# A minibinder for the RCK C-terminal domain of GSU1016

A tyrosine, its broad ring flanked in sequence by two acidic residues, marks one strand of the site examined here. The target is the RCK C-terminal domain of GSU1016, an uncharacterized transporter from Geobacter sulfurreducens, and the binder is a 73-residue miniprotein. All structures are computed rather than measured, so read every effect on binding as a prediction.

Target sequence: VSEEEITVDRSEYDYRRIFVSNPRVAGRQLGELNLFENYGATVTRVRRGDDDFLPHDDMVLELGDRVRVVTHRDHMAEVTAFFGD

Starting binder: DKNGIFTYLAELDLAKDGETVGTPLVEVRAKSVKEVEKKVKKAFREYDIIDAAIFIKLDNGYPRAIKIIRRLN

Structure prediction before any mutation:
């Protein structure tokens, strides 16, 4: 298997680790936030304490969770503000 | 797709000699998650793959999370 079958896809996207500090976001399911629809953003990881969780739609975010988000660089500031950073 | 090949994303946490060296996001075309695992293990065999977050790209480009695999190699 050659390295040509795997492509690094970072041309238009940035990622950022963001704390959930907005109390209006805490207590909501990840899937109801409409991040892709509103910002083209995808949460790739959720860390709570020392644990990493699969970022599925049913997951309920809590204050102090750290989310790793991938989105277009033009939208990153909006996404950061959404989580309360 | 019609050949059973999908586009997956794998976000990897890589280490070497006990030190984290990067968190690349890679695109992998494969027929299954098992094939993604195999391809990633081979391509990054010189590293310790601390974990891998695997996503499948939907038709609209949205990457839907599938699983996190610990200590892939």
């Amino acid at each position: 298997v050659s390295e040509e079958e795997i492509t690094v896809d970072r041309s238009e996207y940035d990622y950022r680790r963001i704390f959930v500090s907005n109390p209006r976001v805490a207590g909501r399911q990840l899937g109801e936030l409409n991040l892709f629809e509103n910002y083209g953003a995808t949460v790739t990881r959720v860390r709570r304490g020392d644990d990493d969780f699969l970022p599925h739609d049913d997951m309920v975010l809590e204050l102090g969770d750290r989310v790793r988000v991938v989105t277009h660089r033009d939208h990153m500031a909006e996404v950061t503000a959404f989580f309360g950073d | 797709d019609k050949n059973g090949i999908f586009t997956y994303l794998a976000e990897l946490d890589l280490a070497k000699d006990g030190e984290t060296v990067g968190t690349p996001l890679v695109e992998v075309r494969a027929k299954s998650v098992k094939e993604v695992e195999k391809k990633v293990k081979k391509a990054f065999r010189e590293y310790d793959i601390i974990d891998a977050a695997i996503f499948i790209k939907l038709d609209n480009g949205y990457p839907r999370a599938i699983k996190i695999i610990r200590r892939l190699n």

Each step makes substitutions in the parent sequence, meaning the best design so far. Substituted residues always belong to the binder, and target residues are identified as such.

Step 1. L9->I moves a side-chain branch closer to the backbone in the binder's first strand. The starting design has no reliable placement on the target, so L9 has no assignable partners. For L9->I, the model expects binding to fall. The variant also lacks a dependable pose, leaving no contacts to explain the loss.

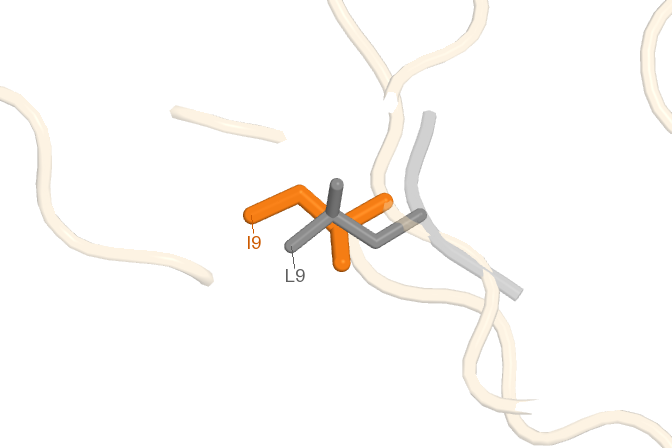
The L9->I site, with no target residue near enough to draw; close-ups show the old side chain in gray, the new one in orange and target residues in blue. Each close-up shows one of several predicted models, with close polar atoms joined by dashes; some don't hold up in repeat predictions, and the text doesn't count them.

Step 2. N60->K puts a positive charge in a binder loop, replacing an amide whose partners are unknown. The variant should bind the target less tightly than the parent sequence, according to the model. Its placement remains uncertain, so no particular charge interaction can be blamed.

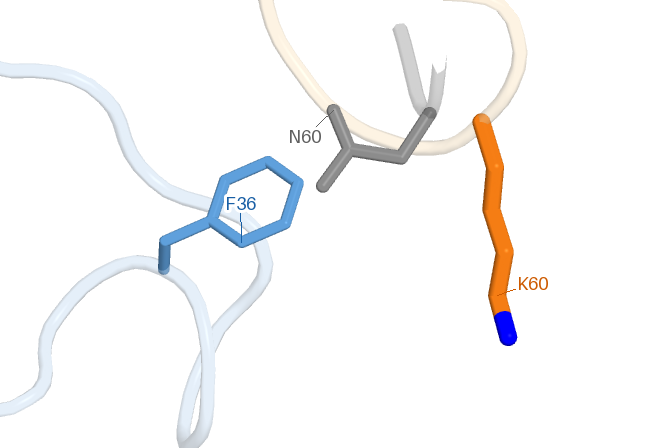
Binder substitution N60->K, shown with target F36.

Step 3. F55->Y adds a hydroxyl in the fourth strand, while Y62->L trades a ring for a smaller aliphatic group in the fifth. Neither old residue has trustworthy contacts. For this variant, predicted affinity relative to the parent sequence falls. No settled pose emerges to suggest a cause, and the starting design stays.

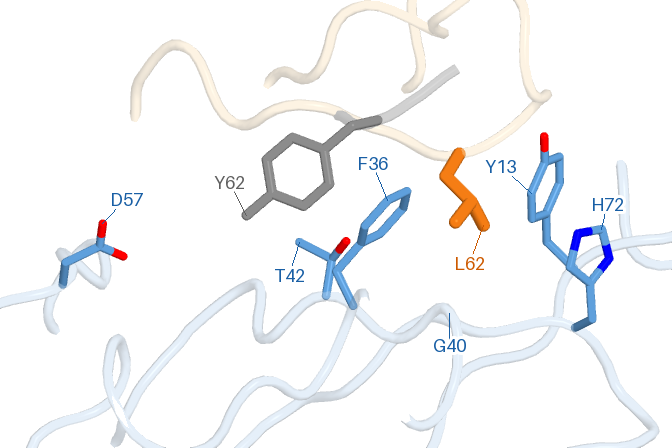
Y62->L among target Y13, F36, G40, T42, D57 and H72.

Step 4. K39->M and A43->I in the helix, with D51->V in the fourth strand, add hydrophobic character at positions with no established partners. Relative to the parent sequence, they probably weaken the modelled association. The docking is still too uncertain to interpret, and none is kept.

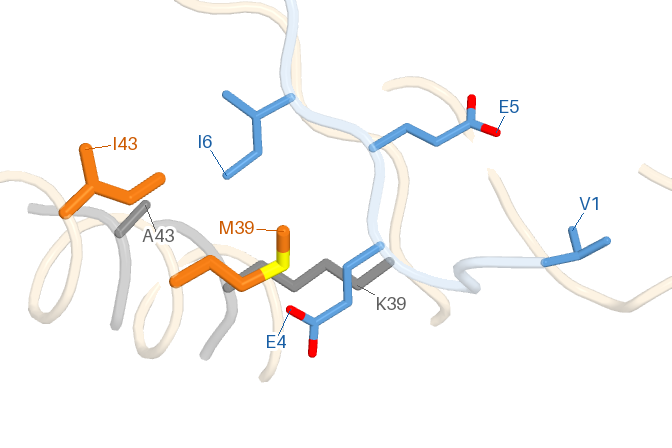
K39->M and A43->I, with target V1, E4, E5 and I6.

Step 5. F44->Y adds a hydroxyl in the helix and is paired with Y62->L; neither old ring has defined contacts. In predicted binding against the parent sequence, a large advantage goes to the variant. A credible pose appears, with binder L62 resting against target F36 and G40, and binder Y44 just grazing target V1 and I6. Leucine may fit that patch more easily than tyrosine, but Y62->L was also in the losing pair of step 3, so neither substitution can take sole credit. Both are carried forward.

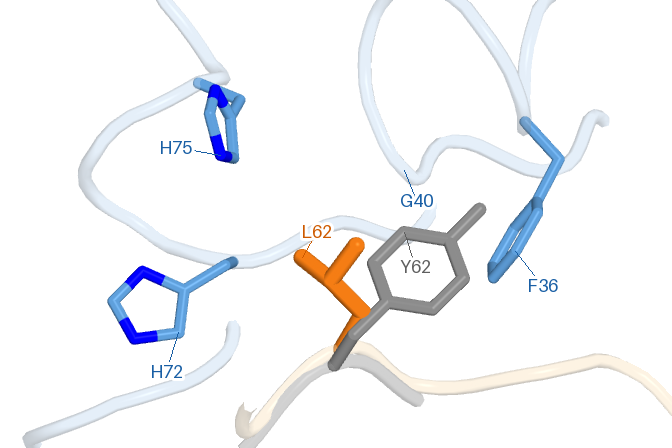
Y62->L near target F36, G40, H72 and H75, with the earlier binder superimposed on the variant's pose.

Step 6. K38->R and K39->M alter the helix, and R70->Q alters the fifth strand. Binder K38 has no lasting partner, K39 forms a salt bridge with target E5, and R70 lies against target L54. For this trio, the model expects binding to rise. Binder M39 now contacts target E5 and I6, while R38 stays unengaged. Target L54 keeps its contact with position 70 but loses one with binder I68. Methionine's flexible, nonpolar chain plausibly suits target I6, though its contribution is not isolated. All three join the parent sequence.

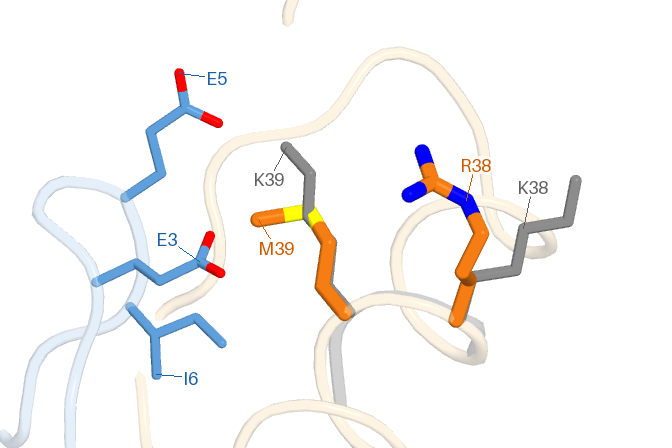
K39->M and K38->R, with target E3, E5 and I6.

Step 7. Q70->W places a large indole where glutamine touches target L54. The variant is predicted to bind about as well as the parent sequence. Tryptophan meets the same leucine, and contacts added elsewhere, including binder V26 with target V8, bring no net benefit. The extra bulk apparently finds little more to cover, and Q70 stays.

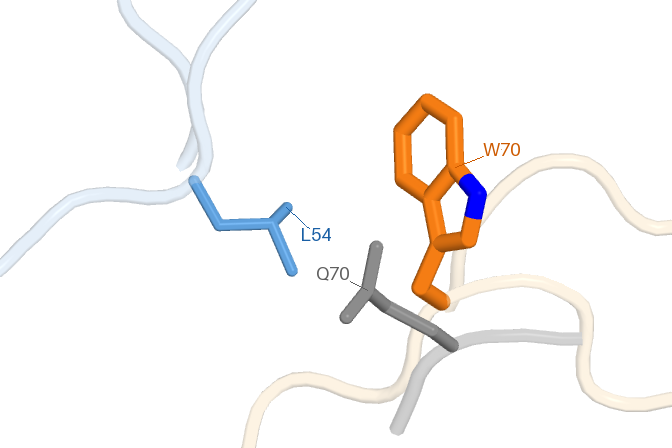
Q70->W beside target L54.

Step 8. D13->N, K42->E and G61->D arrive together. In the binder, first-strand D13 forms salt bridges with target R45 and R68, helical K42 has no persistent contact, and fifth-strand G61 makes a backbone hydrogen bond to target Y13. For this variant, computed affinity relative to the parent sequence falls sharply. Binder N13 still touches target R45 but makes neither salt bridge, D61 only brushes target Y13, and E42 finds no partner. Binder E11 and T23 also switch partners. Losing the charge pairing and losing glycine's backbone freedom are both plausible causes, which this step cannot separate. All three are discarded.

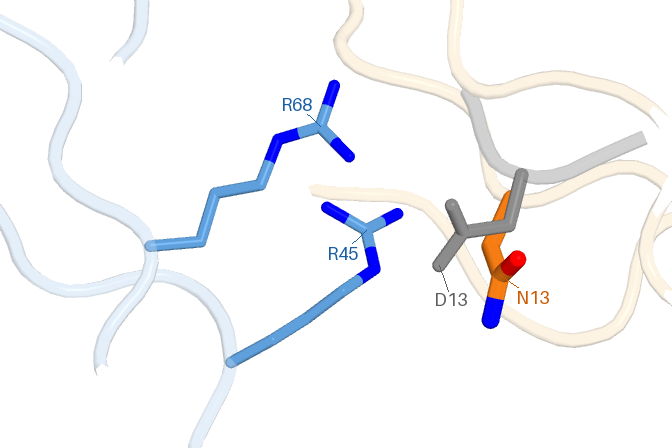
D13->N with target R45 and R68.

Step 9. E11->L removes a well-connected first-strand glutamate, which hydrogen-bonds to target T44, forms a salt bridge with target R68 and touches target V70. Relative to the parent sequence, the substitution strengthens the predicted association. Leucine settles against target Y15 and R68. A partly buried carboxylate pays a price for shedding water, and its polar bonds may not repay that here. Leucine can instead use the nonpolar surfaces of a tyrosine ring and an arginine stem. L11 is carried forward.

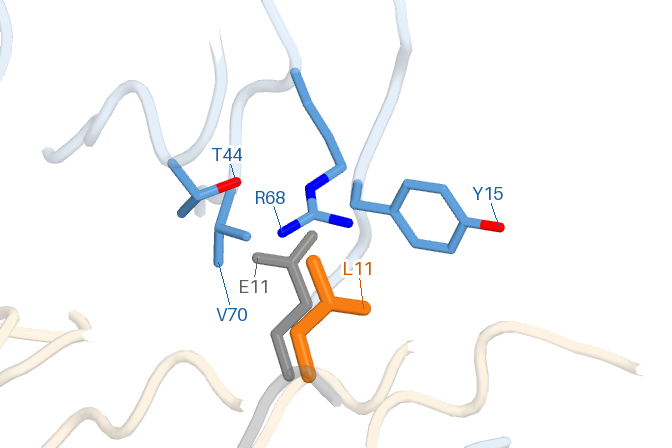
E11->L among target Y15, T44, R68 and V70.

Step 10. E27->M and R29->H change third-strand residues whose backbones hydrogen-bond to the backbones of target T7 and E5, respectively. Against the parent sequence, predicted binding is roughly a tie. Binder M27 keeps its bond and adds contact with target D9, whereas H29 only skims target S2, E3 and E5. Elsewhere, binder R38 gains a salt bridge to target E4, and binder D51 loses one to target R68. Gains and losses may cancel, and neither substitution is kept.

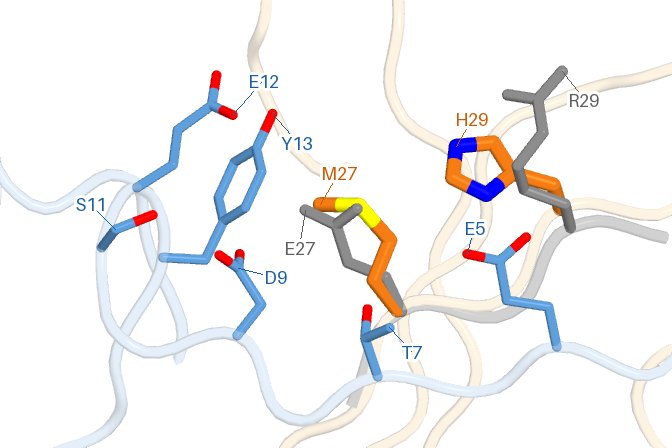
E27->M and R29->H, with target residues including E5, T7 and D9.

Step 11. L25->F enlarges a third-strand residue lying on target Y13 and D14, and D51->E lengthens an acid paired with target R45 and R68. For this pair, the model expects binding to fall. Binder F25 adds contact with target V70 and a backbone bond to target D9, and E51 retains both salt bridges. However, binder R29 loses its backbone bond to target E5, and binder A53 leaves target T44. Either larger side chain may be nudging the surfaces out of alignment, so more local contact need not mean a better fit.

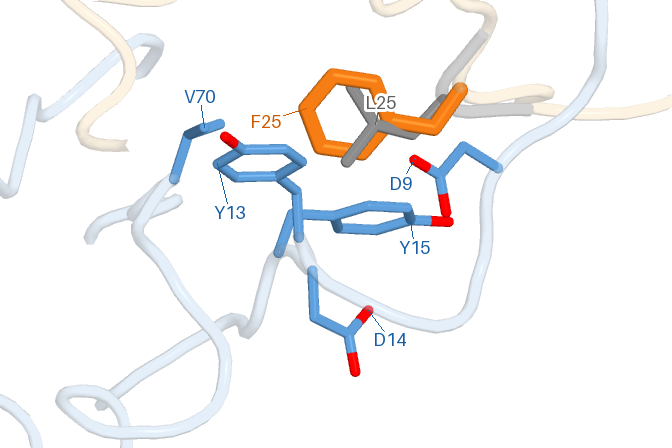
L25->F among target D9, Y13, D14, Y15 and V70.

Step 12. P63->I replaces a fifth-strand proline that touches target Y13 and T71. The variant is expected to bind about as tightly as the parent sequence. Isoleucine keeps only target Y13, and binder K57 loses its contacts with target E12 and Y13. New interactions, including those of binder R38 and M39 with target E4, may compensate. P63 remains.

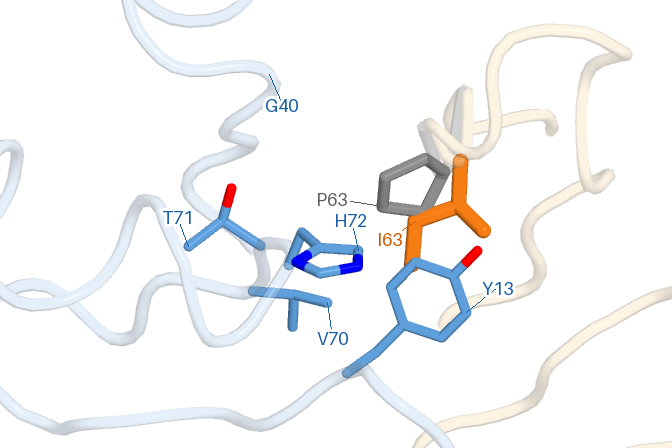
P63->I with target Y13, G40, V70, T71 and H72.

Step 13. A43->H enlarges a helix residue that scarcely reaches target I6. For this variant, modelled affinity relative to the parent sequence stays about level. Histidine lies against target E3 and I6, but binder M39 loses touch with target E5. This looks like one contact traded for another, and A43 stays.

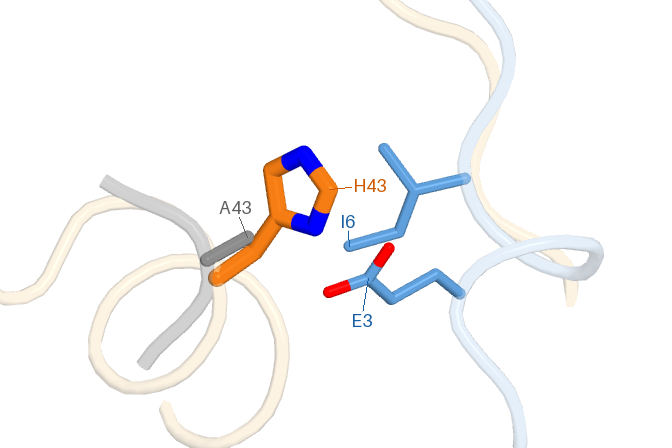
A43->H beside target E3 and I6.

Step 14. L62->S puts a small polar residue where leucine covers target F36 and G40. Relative to the parent sequence, it leaves the predicted association essentially unchanged. Serine retains target F36, while binder K31 and R38 gain salt bridges to target E3 and E4, respectively. Leucine thus seems dispensable: if this position mattered in step 5, removing tyrosine may have been the useful part. The parent sequence keeps L62.

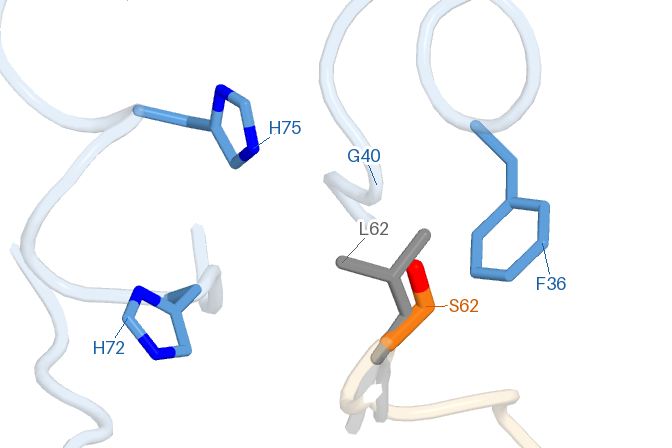
L62->S near target F36, G40, H72 and H75.

Step 15. R29->H and P63->I are now combined, replacing an arginine backbone-bonded to target E5 and a proline against target Y13 and T71. Compared with the parent sequence, computed binding comes out about even. Binder H29 preserves the backbone bond, which evidently does not require arginine, and I63 again touches only target Y13. Both positions appear tolerant, but neither substitution is adopted.

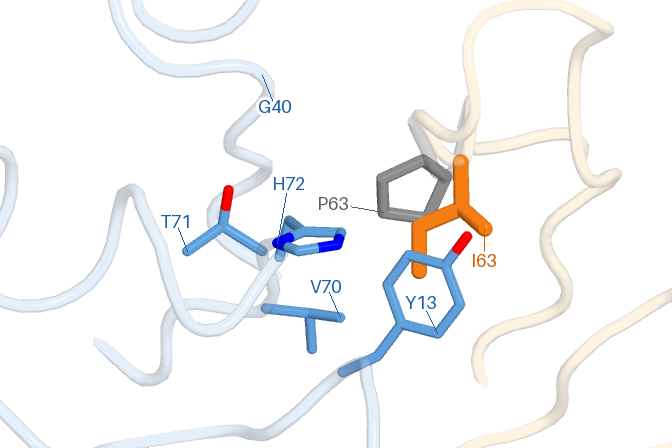
P63->I in the paired variant, with target Y13, G40, V70, T71 and H72.

Step 16. Q70->I replaces the glutamine against target L54 with a branched hydrophobic residue. For Q70->I, the model expects binding to fall slightly. The contact with target L54 persists, and binder A43 gains one with target V1. These contacts do not explain the small loss, and Q70 stays.

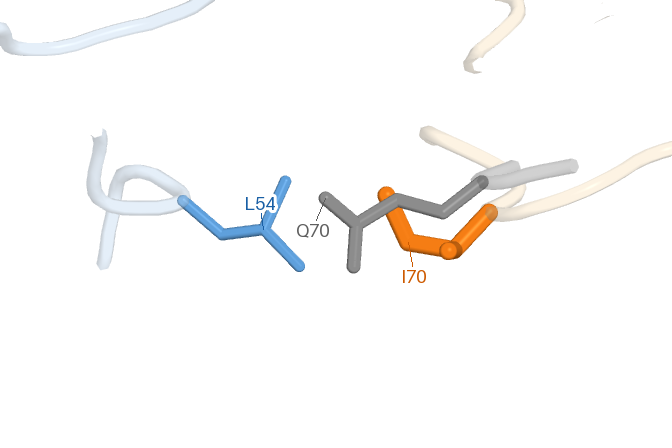
Q70->I beside target L54.

Step 17. L11->E and Q70->R restore two starting residues, replacing a leucine against target Y15 and R68 and a glutamine against target L54. In the model, this variant should bind less tightly than the parent sequence. Binder E11 recovers its polar bonds and R70 touches target L54. Meanwhile, binder D51 loses its salt bridge to target R45, and binder R29 its backbone bond to target E5. The result agrees with the preference for leucine in step 9, although R70 may contribute. Neither reversal is kept.

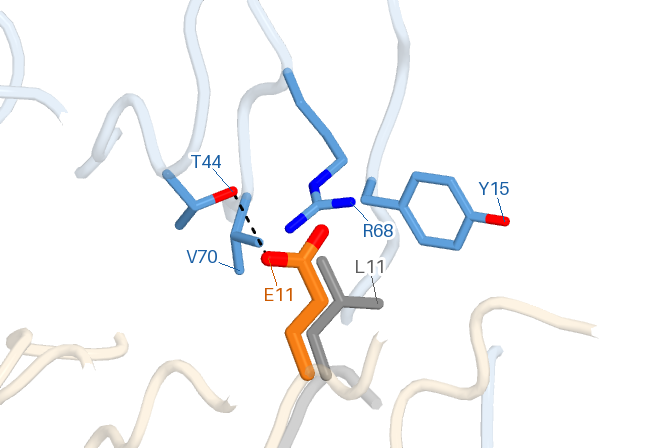
L11->E among target Y15, T44, R68 and V70.

The best design is the one reached in step 9, carrying E11->L, K38->R, K39->M, F44->Y, Y62->L and R70->Q. It has a confidently modelled interface and is predicted to bind far better than the start.

Final binder: DKNGIFTYLALLDLAKDGETVGTPLVEVRAKSVKEVERMVKKAYREYDIIDAAIFIKLDNGLPRAIKIIQRLN

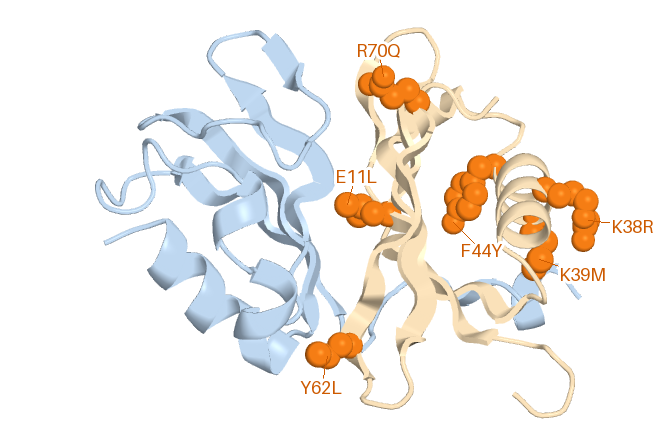
The final complex, with the target in pale blue, the binder in pale orange and side chains that differ from the start as orange spheres.

What does this target want from a binder? The predictions favor a strand paired with the target's own, through backbone bonds from binder positions 27 and 29 to target T7 and E5, with some freedom in those side chains. Nonpolar residues supply much of the remaining interface. Binder V26, V28 and M39 cover target I6, binder L9, L25 and P63 surround target Y13, and binder F55 meets target T42 and V70. The clearest single preference is leucine over glutamate at binder position 11, beside target Y15 and R68.

The favored design also keeps aspartates at binder positions 13 and 51 near target R45 and R68, and glycine at 61 by target Y13. Binder Y44 and L62 together accompany the arrival of a defined pose, although serine serves about as well at 62, against target F36. The predictions argue against neutralizing binder D13 together with replacing G61 and K42, and against enlarging positions 25 and 51 together. At binder position 70, glutamine is enough, and the more hydrophobic residues tried there bring no predicted gain.